Shaping a nanobody against a DUF1330 protein

The surface this nanobody covers has two parts: a helical stretch that mixes hydrophobic and polar side chains, and neighbouring strands that carry positive charges beside a hydrophobic patch. It belongs to a DUF1330 domain-containing protein from Bacteroidota. Every structure and every effect on binding described here is a model's prediction, with nothing measured.

Target sequence: MSEEKAILVINAIVNKENMAEVPVYLENIMPVFAKNGGKPVGRYKTVQQLEGIDSPEMIAIFEFESVDVINTMINGADFTNLSDLRARVFDKLNMVICTEL

Starting nanobody: QVQLVESGGGLVQAGGSLRLSCAVSGRTDAIAAVGWFRQAPGKEREFVATIISEDGRTLYADSVKGRFTISRDTAKNMVFLQMNSLKIEDTALYYCAVALMLVEPRLQYEDEYDYWGQGTQVTVSS

In silico complex, binder last:
């Protein structure tokens, strides 16, 4: 079975009282993504919400070798040990795994 | 966390040279790129140069290309900006900055950088 590249799309709303900790989170999470073969595709800031509710403030996109790699990483200790930091830094964090259409 | 301390600024005559240093400490294993920016009075902060941690590739603003050289000493966690053929318009507060995420087309934009030093002043006189 051929492996299909997977895209991790992350949408976040930052806790305004902890905005200075966004870089602290990045320095901890980026090595985890890199260890698992994650490559940054882009880093974006929301300009305007056109439809819906709960507009993210920032969006980050990463490419991984497969869906299975992402699922293994998300369930691994390196990722789960950052749960308290994630909860402190972000009011909302949405992560979805996508593949090419 | 990452801490950045710039040094080496000062007063220099036009045509002269100056070397800036950026001492980087803390989570240096998380650094994707180290860049230099500058801000003249009344102007927006502008990109000068960056060096990519993974492979040492460098990027320069057109206004400094050929005159400035960014380099590093990985063992000492130091990044340098050698500034030659200085002009009065190079007068500015120079900042060292660290990007934690490598999105290479965006490394000339200050929003891509996550940690900043306090700056070192360079003044070029006639």
């Amino acid at each position: 079975m051929s492996e299909e590249k997977a895209i991790l799309v992350i949408n976040a709303i930052v806790n305004k009282e902890n905005m200075a900790e966004v870089p602290v989170y990045l320095e901890n999470i980026m090595p985890v993504f890199a260890k698992n073969g994650g490559k940054p595709v882009g880093r974006y800031k929301t300009v305007q919400q056109l439809e819906g509710i709960d507009s993210p403030e920032m969006i980050a996109i990463f490419e991984f070798e497969s869906v299975d790699v992402i699922n293994t990483m998300i369930n691994g200790a390196d990722f789960t040990n950052l749960s308290d930091l994630r909860a402190r830094v972000f009011d909302k964090l949405n992560m979805v795994i996508c593949t090419e259409l | 966390q990452v801490q950045l301390v710039e040094s080496g600024g000062g007063l220099v005559q036009a045509g002269g040279s100056l070397r800036l240093s950026c001492a980087v400490s803390g989570r240096t294993d998380a650094i994707a790129a180290v860049g230099w920016f500058r801000q003249a009075p009344g102007k927006e902060r502008e990109f000068v140069a960056t060096i990519i941690s993974e492979d040492g590739r460098t990027l320069y603003a057109d206004s400094v290309k050929g005159r400035f050289t960014i380099s590093r000493d990985t063992a000492k966690n130091m990044v340098f900006l050698q500034m030659n053929s200085l002009k009065i318009e190079d007068t500015a507060l120079y900042y060292c900055a660290v990007a934690l995420m490598l999105v290479e087309p965006r490394l000339q934009y200050e929003d891509e950088y996550d940690y900043w030093g306090q700056g070192t002043q360079v003044t070029v006189s006639s």

Residues are numbered sequentially along each chain, without an antibody numbering scheme. At the start, the binder's framework residue Q1, CDR1 residues R27 and A30, and CDR3 residues L100 and Y115 lie along the target helix, around E27. Also in CDR3, M101 reaches between helix and strands, V103 rests on target G42, and D114 touches target P23 and forms a salt bridge with target R43. Each round mutates the current lead, meaning the best design so far.

Round 1 combines R27K and V103Y, and scoring suggests much poorer binding. Binder R27 originally hydrogen bonds to target N28 and the backbone of E27, while V103 lies against the strand. The variant cannot be placed reliably on the target, so its contacts are unknown. Lysine offers fewer hydrogen bonds and tyrosine needs more room, but this round cannot separate the two effects.

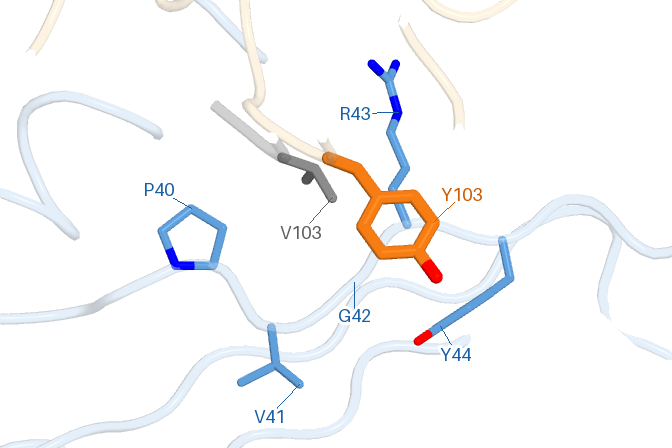
V103Y beside target P40 to Y44, with the old side chain in gray, the new one in orange and target residues in blue. In every panel, a dashed line is a polar contact in that particular model; the discussion ignores those that don't recur across predictions.

Round 2 makes Y115L in CDR3, and predicted recognition of the target is better. Leucine keeps the contact with target P23 but gives up the tyrosine's hydrogen bond to E27. Around that target glutamate, binder R27 lets go, Q1 gains a contact and V2 gains a backbone hydrogen bond. A smaller side chain may let the binder settle differently against the helix. This variant becomes the current lead.

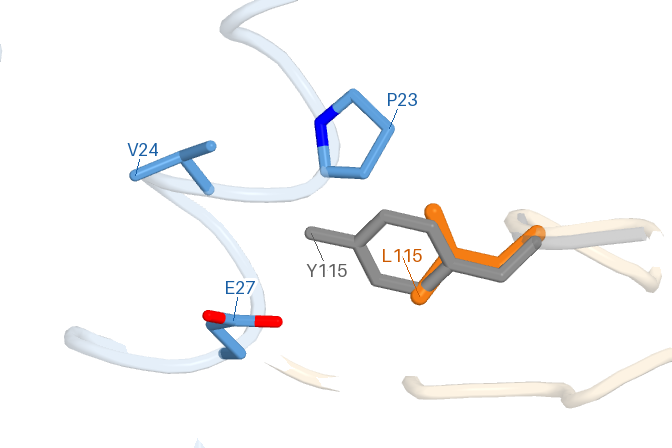
Y115L beside target P23, V24 and E27.

Round 3 pairs L100F with E112L in CDR3 and likely wins on binding against the current lead. Phenylalanine meets the same target residues as leucine, P23, L26 and E27, while position 112 only grazes target R43 before and after. Binder R27 regains target E27 as Q1 loses it, and D114 picks up target L26. The broad ring plausibly covers the helix better, though neither mutation is tested alone. Both are carried forward.

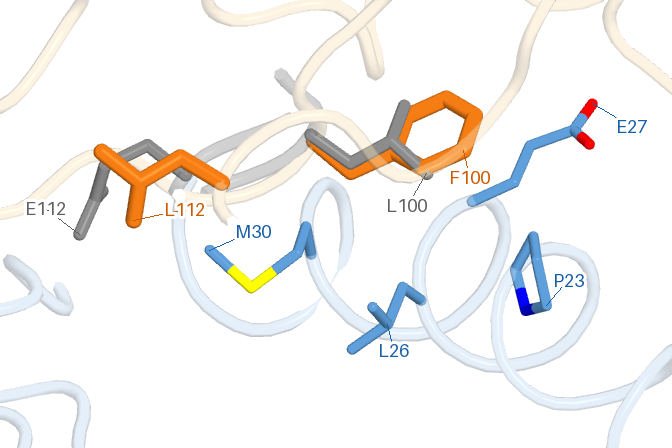
L100F and E112L, with target P23, L26, E27 and M30.

Round 4 tries D114Y, which, per the model, probably impairs recognition severely. The aspartate touches target L26 and pairs with the positive charge of R43. Tyrosine is neutral and much larger, so it cannot keep that salt bridge, and no dependable binding arrangement emerges.

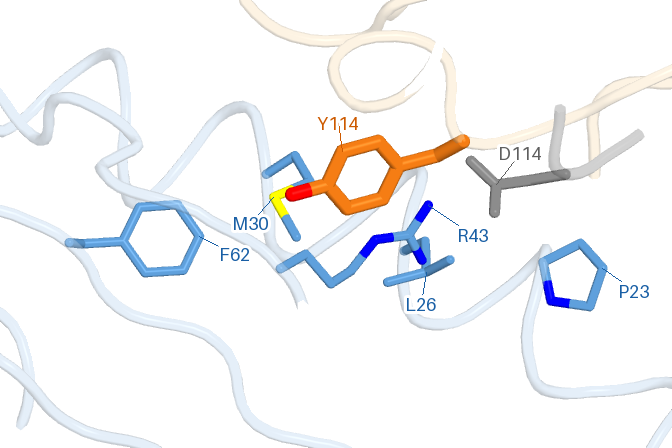
D114Y among target P23, L26, M30, R43 and F62.

Round 5 makes F100P, and the variant is predicted to bind far less strongly than the current lead. The ring that covers target P23, L26 and E27 is gone, and the binder's placement becomes uncertain. Proline offers less surface and restricts the backbone, so both packing and loop shape may suffer.

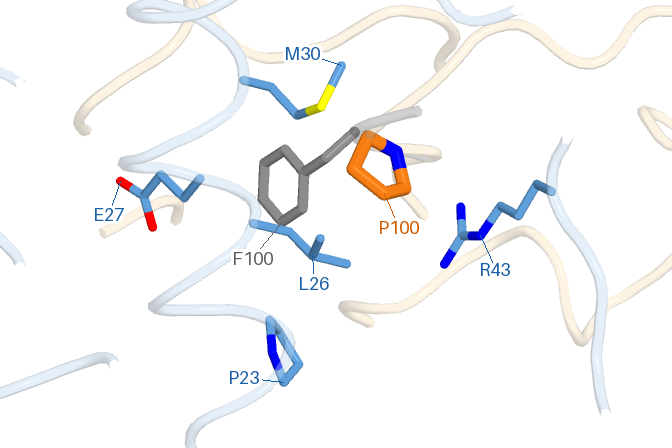
F100P laid onto the earlier design's pose, near target P23, L26 and E27.

Round 6 combines M101W and L102P in CDR3, and scoring suggests much poorer binding. Tryptophan keeps the methionine's target neighbours, M30, P40, R43, A60 and F62, but the backbone hydrogen bond to R43 disappears. Proline lies against target P40, which leucine hardly reaches. Elsewhere, binder V103 leaves target G42 and Q1 gains a backbone hydrogen bond to target E27. Bulk, stiffness or both may disturb the loop's fit along the strand.

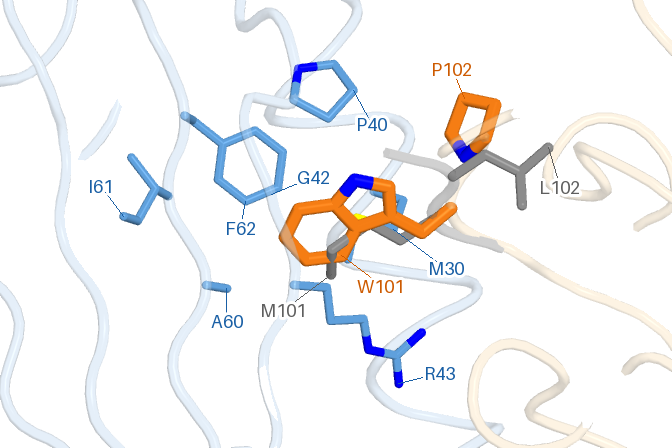
M101W and L102P, with target M30, P40, G42, R43, A60 and F62.

Round 7 tests L112Y, and predicted recognition is intact, with no clear gain. Either side chain merely brushes target R43, which suggests that this position has little direct part in the interface. The current lead keeps leucine.

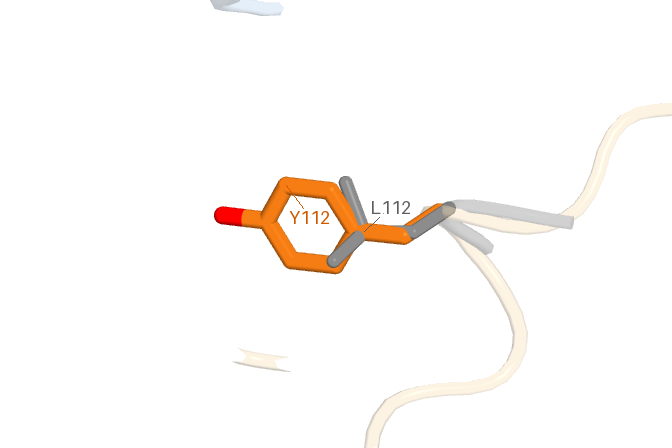
L112Y, with no target residue close enough to be drawn.

Round 8 makes D114M, which likely loses on binding by a wide margin. Methionine might seem suited to target L26, but it has no charge to offer R43, and the model finds no convincing complex. Hydrophobic surface appears to be a poor trade for the salt bridge.

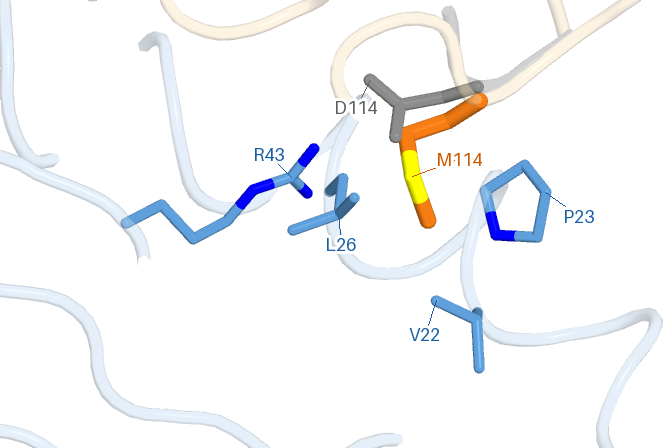
D114M beside target V22, P23, L26 and R43.

Round 9 tries F100K, which, per the model, probably impairs recognition greatly. One might expect lysine to pair with target E27, yet the variant has no well-defined position on the target. The phenylalanine also covers target P23 and L26, and a flexible, charged side chain is presumably a poor partner for these nonpolar residues.

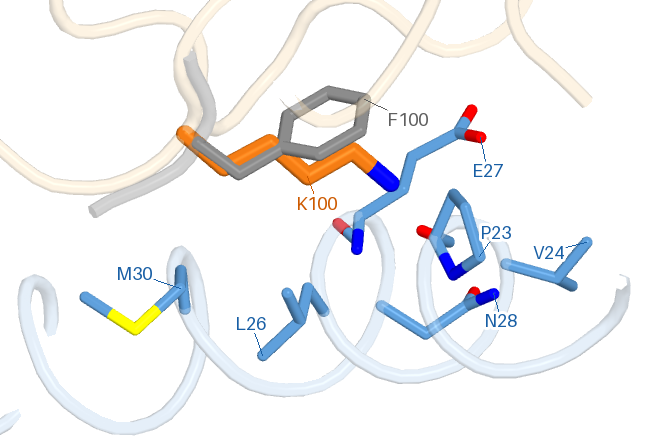
F100K laid onto the earlier design's pose, near target P23, L26, E27 and M30.

Round 10 makes A30L in CDR1, and the modelled variant seems to bind far less strongly than the current lead. Leucine touches target E27 and P31 just as alanine does, but binder R27 loses its contacts with both. The larger side chain may crowd its neighbour or shift the loop. A mutation can keep its own contacts while disturbing those around it.

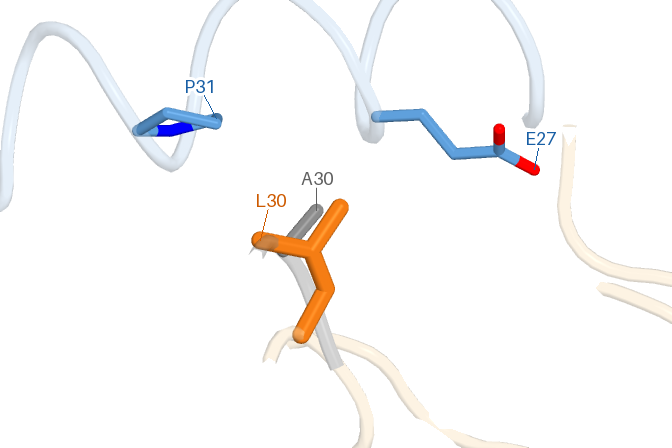
A30L beside target E27 and P31.

Round 11 combines A30F and F100G, and scoring suggests much poorer binding. A ring replaces the methyl group facing target E27 and P31, while the ring over target P23, L26 and E27 is removed. No trustworthy complex results. Crowding at one site and lost packing at the other are both plausible causes.

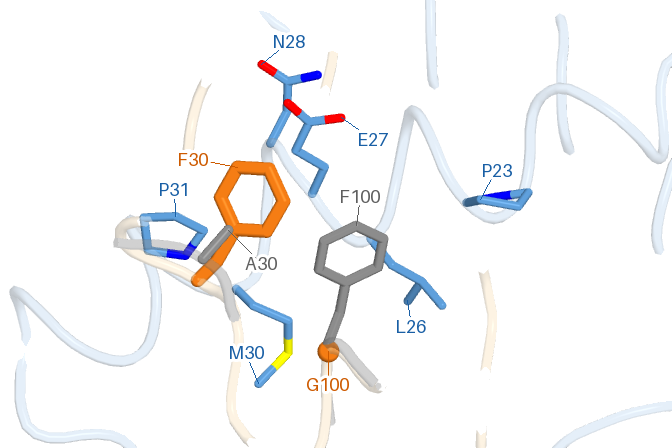
A30F and F100G laid onto the earlier design's pose, with target P23, L26, E27 and P31.

Round 12 tests M101L, and predicted recognition is far poorer. Leucine keeps the contacts with target M30, P40, R43 and F62, along with the backbone hydrogen bond to R43, and loses only A60. That hardly explains so large a drop. Perhaps the slender, flexible methionine fits this patch in a way that a branched side chain cannot.

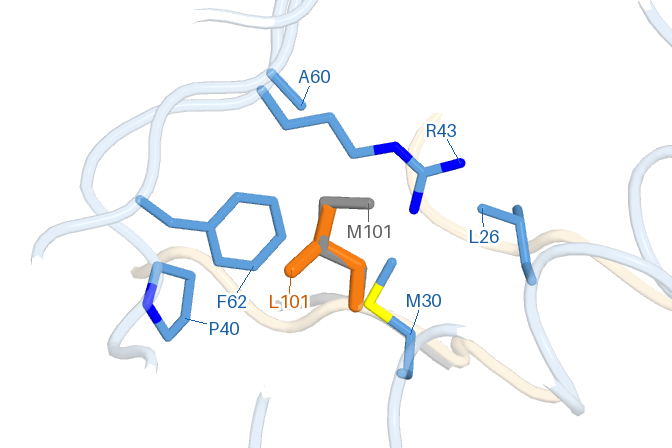
M101L among target M30, P40, R43, A60 and F62.

Round 13 makes D111R in CDR3, which likely loses on binding against the current lead. The aspartate forms a salt bridge with target K45, whereas arginine finds no lasting partner. Reversing the charge removes an attraction and may add repulsion, although the predicted cost is smaller than for the mutations of binder D114.

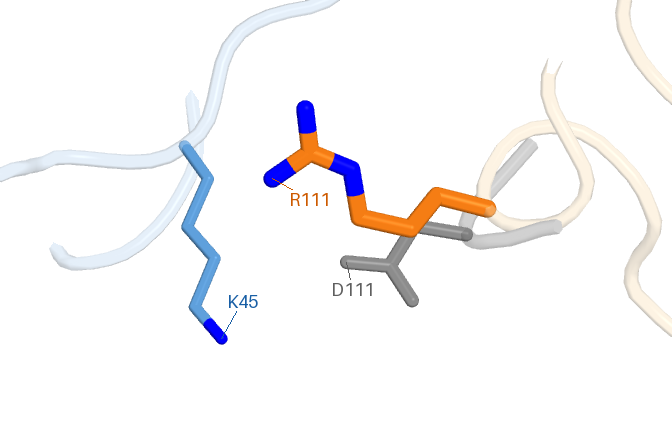
D111R beside target K45.

Round 14 tries R27K alone, which, per the model, probably leaves recognition intact. Arginine lies against target E27 and P31, while lysine only skims E27 and N28. Binder Q1 gains a backbone hydrogen bond to target E27, and V2 stops packing against it. The current lead keeps arginine. This tie points to V103Y as the likelier culprit in round 1, though the surrounding design has since changed.

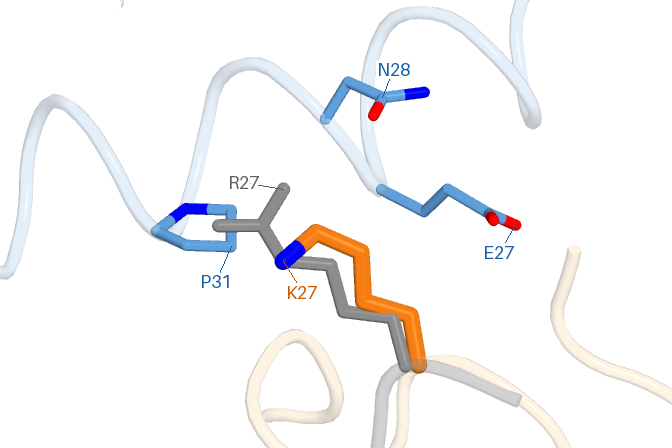
R27K beside target E27, N28 and P31.

Round 15 makes Y109E in CDR3, and the variant is expected to bind about as strongly as the current lead. Neither side chain holds a consistent contact with the target. Binder R106 gains a hydrogen bond to the backbone of target R43 while V103 loses target P40, changes that may offset each other or matter little. The mutation is not kept.

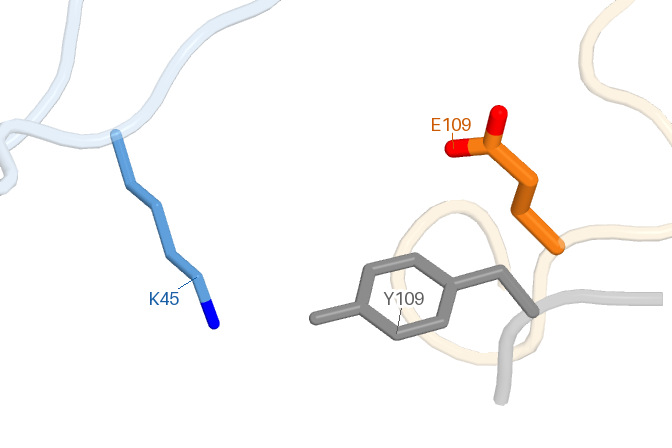
Y109E, with target K45.

Round 16 tests D114E, and scoring suggests much poorer binding. Glutamate retains the salt bridge with target R43 and the contact with L26, and even adds packing against P23 and R43, so the contacts alone do not explain the loss. Its extra methylene may strain the geometry of a closely fitted site. Negative charge by itself appears to be insufficient.

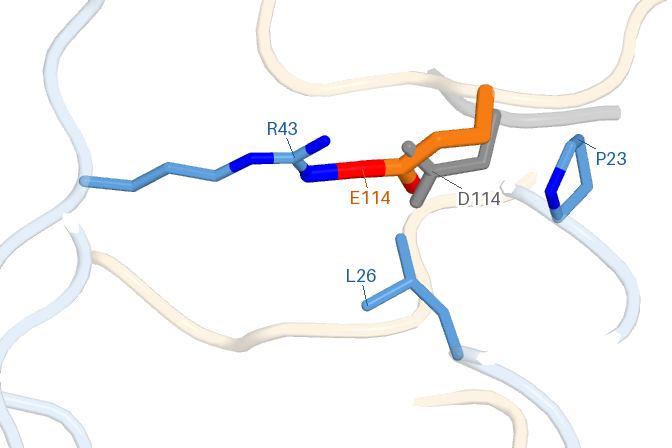
D114E beside target P23, L26 and R43.

Round 17 makes V103I, and predicted recognition is better. Valine lies over target P40, V41 and G42, whereas isoleucine covers P40, G42 and R43. One added carbon, with the branching near the backbone preserved, may give a closer fit along the strand. Binder M101 loses target A60 here too, which argues against that contact explaining round 12. V103I joins the current lead.

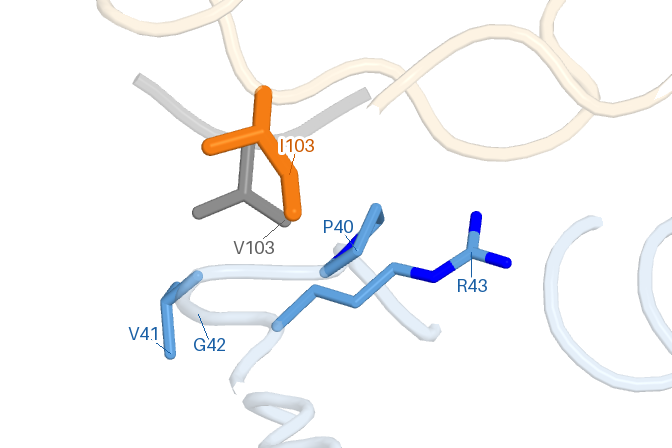
V103I along target P40, V41, G42 and R43.

Round 18 tries D114W, which likely loses heavily on binding against the current lead. A bulky, neutral ring system replaces the aspartate paired with target R43, and the model cannot settle on a bound arrangement. Lost charge and excess size probably both contribute.

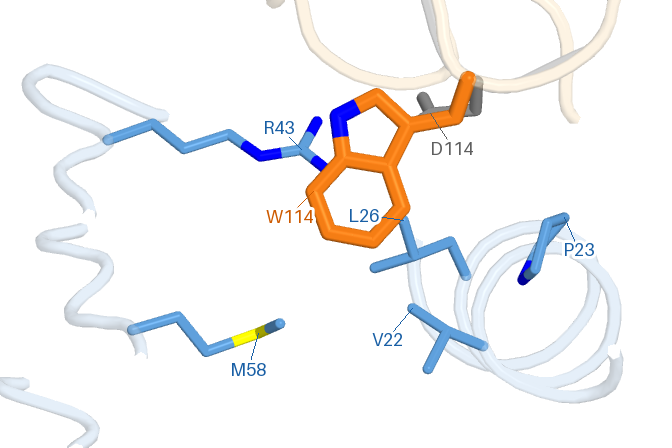
D114W laid onto the earlier design's pose, near target P23, L26, R43 and M58.

Round 19 combines A30N and F100H, which, per the model, probably impair recognition severely. Both put polar groups where nonpolar side chains meet the helix, alanine at target E27 and P31 and phenylalanine at P23, L26 and E27. Burying such groups without partners is generally costly, but the new contacts are too uncertain to read and neither mutation can be singled out.

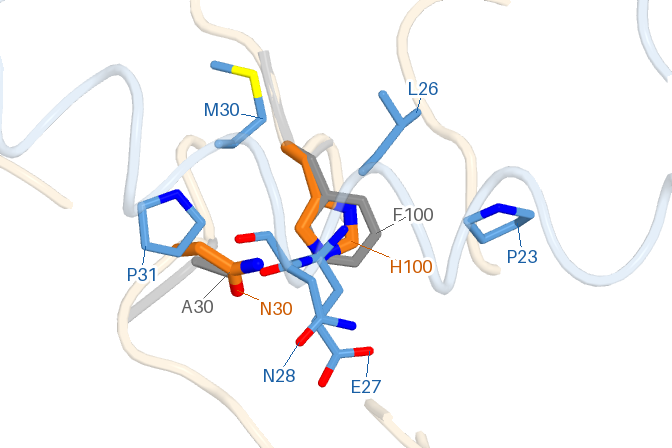
A30N and F100H laid onto the earlier design's pose, with target P23, L26, E27 and P31.

The best design overall is the lead from round 17, carrying L100F, V103I, E112L and Y115L. Its predicted binding is far better than that of the starting nanobody, and its interface is modelled with confidence.

Final nanobody: QVQLVESGGGLVQAGGSLRLSCAVSGRTDAIAAVGWFRQAPGKEREFVATIISEDGRTLYADSVKGRFTISRDTAKNMVFLQMNSLKIEDTALYYCAVAFMLIEPRLQYEDLYDLWGQGTQVTVSS

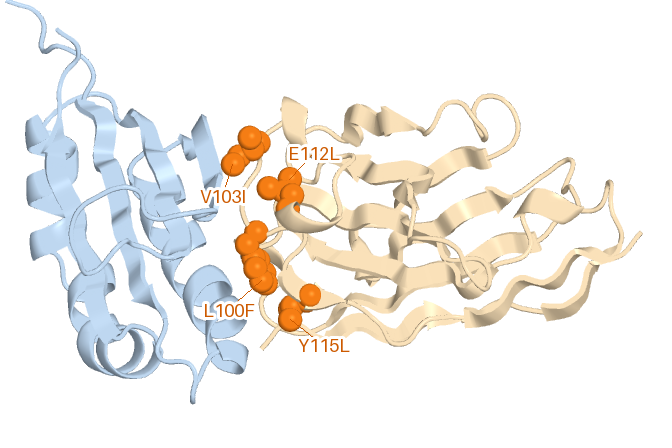
The whole final complex, with the target in pale blue, the binder in pale orange and side chains that differ from the start as orange spheres.

On the target helix, the predictions favor nonpolar side chains of well-matched size. Binder F100, which arrives together with the peripheral L112, covers target P23, L26 and E27, and proline or lysine in its place fares far worse. Leucine is preferred to tyrosine at binder position 115, against target P23, despite the lost hydrogen bond. Binder position 30 does best as a small alanine against target E27 and P31.

Toward the strands, the predictions favor methionine at binder position 101, among target M30, P40, R43 and F62, and isoleucine at 103, along target P40, G42 and R43. Two binder aspartates meet the target's positive charges, D111 with K45 and D114 with R43. D114 appears to need both its charge and its short length.

Binder positions 27, 109 and 112 tolerate the single mutations tried. The changes to avoid, on these predictions, are replacing D114, reversing the charge at 111, enlarging 30 and stripping hydrophobic surface from 100. Even conservative swaps need care at the centre of this interface, where V103I improves predicted binding while M101L and D114E sharply reduce it.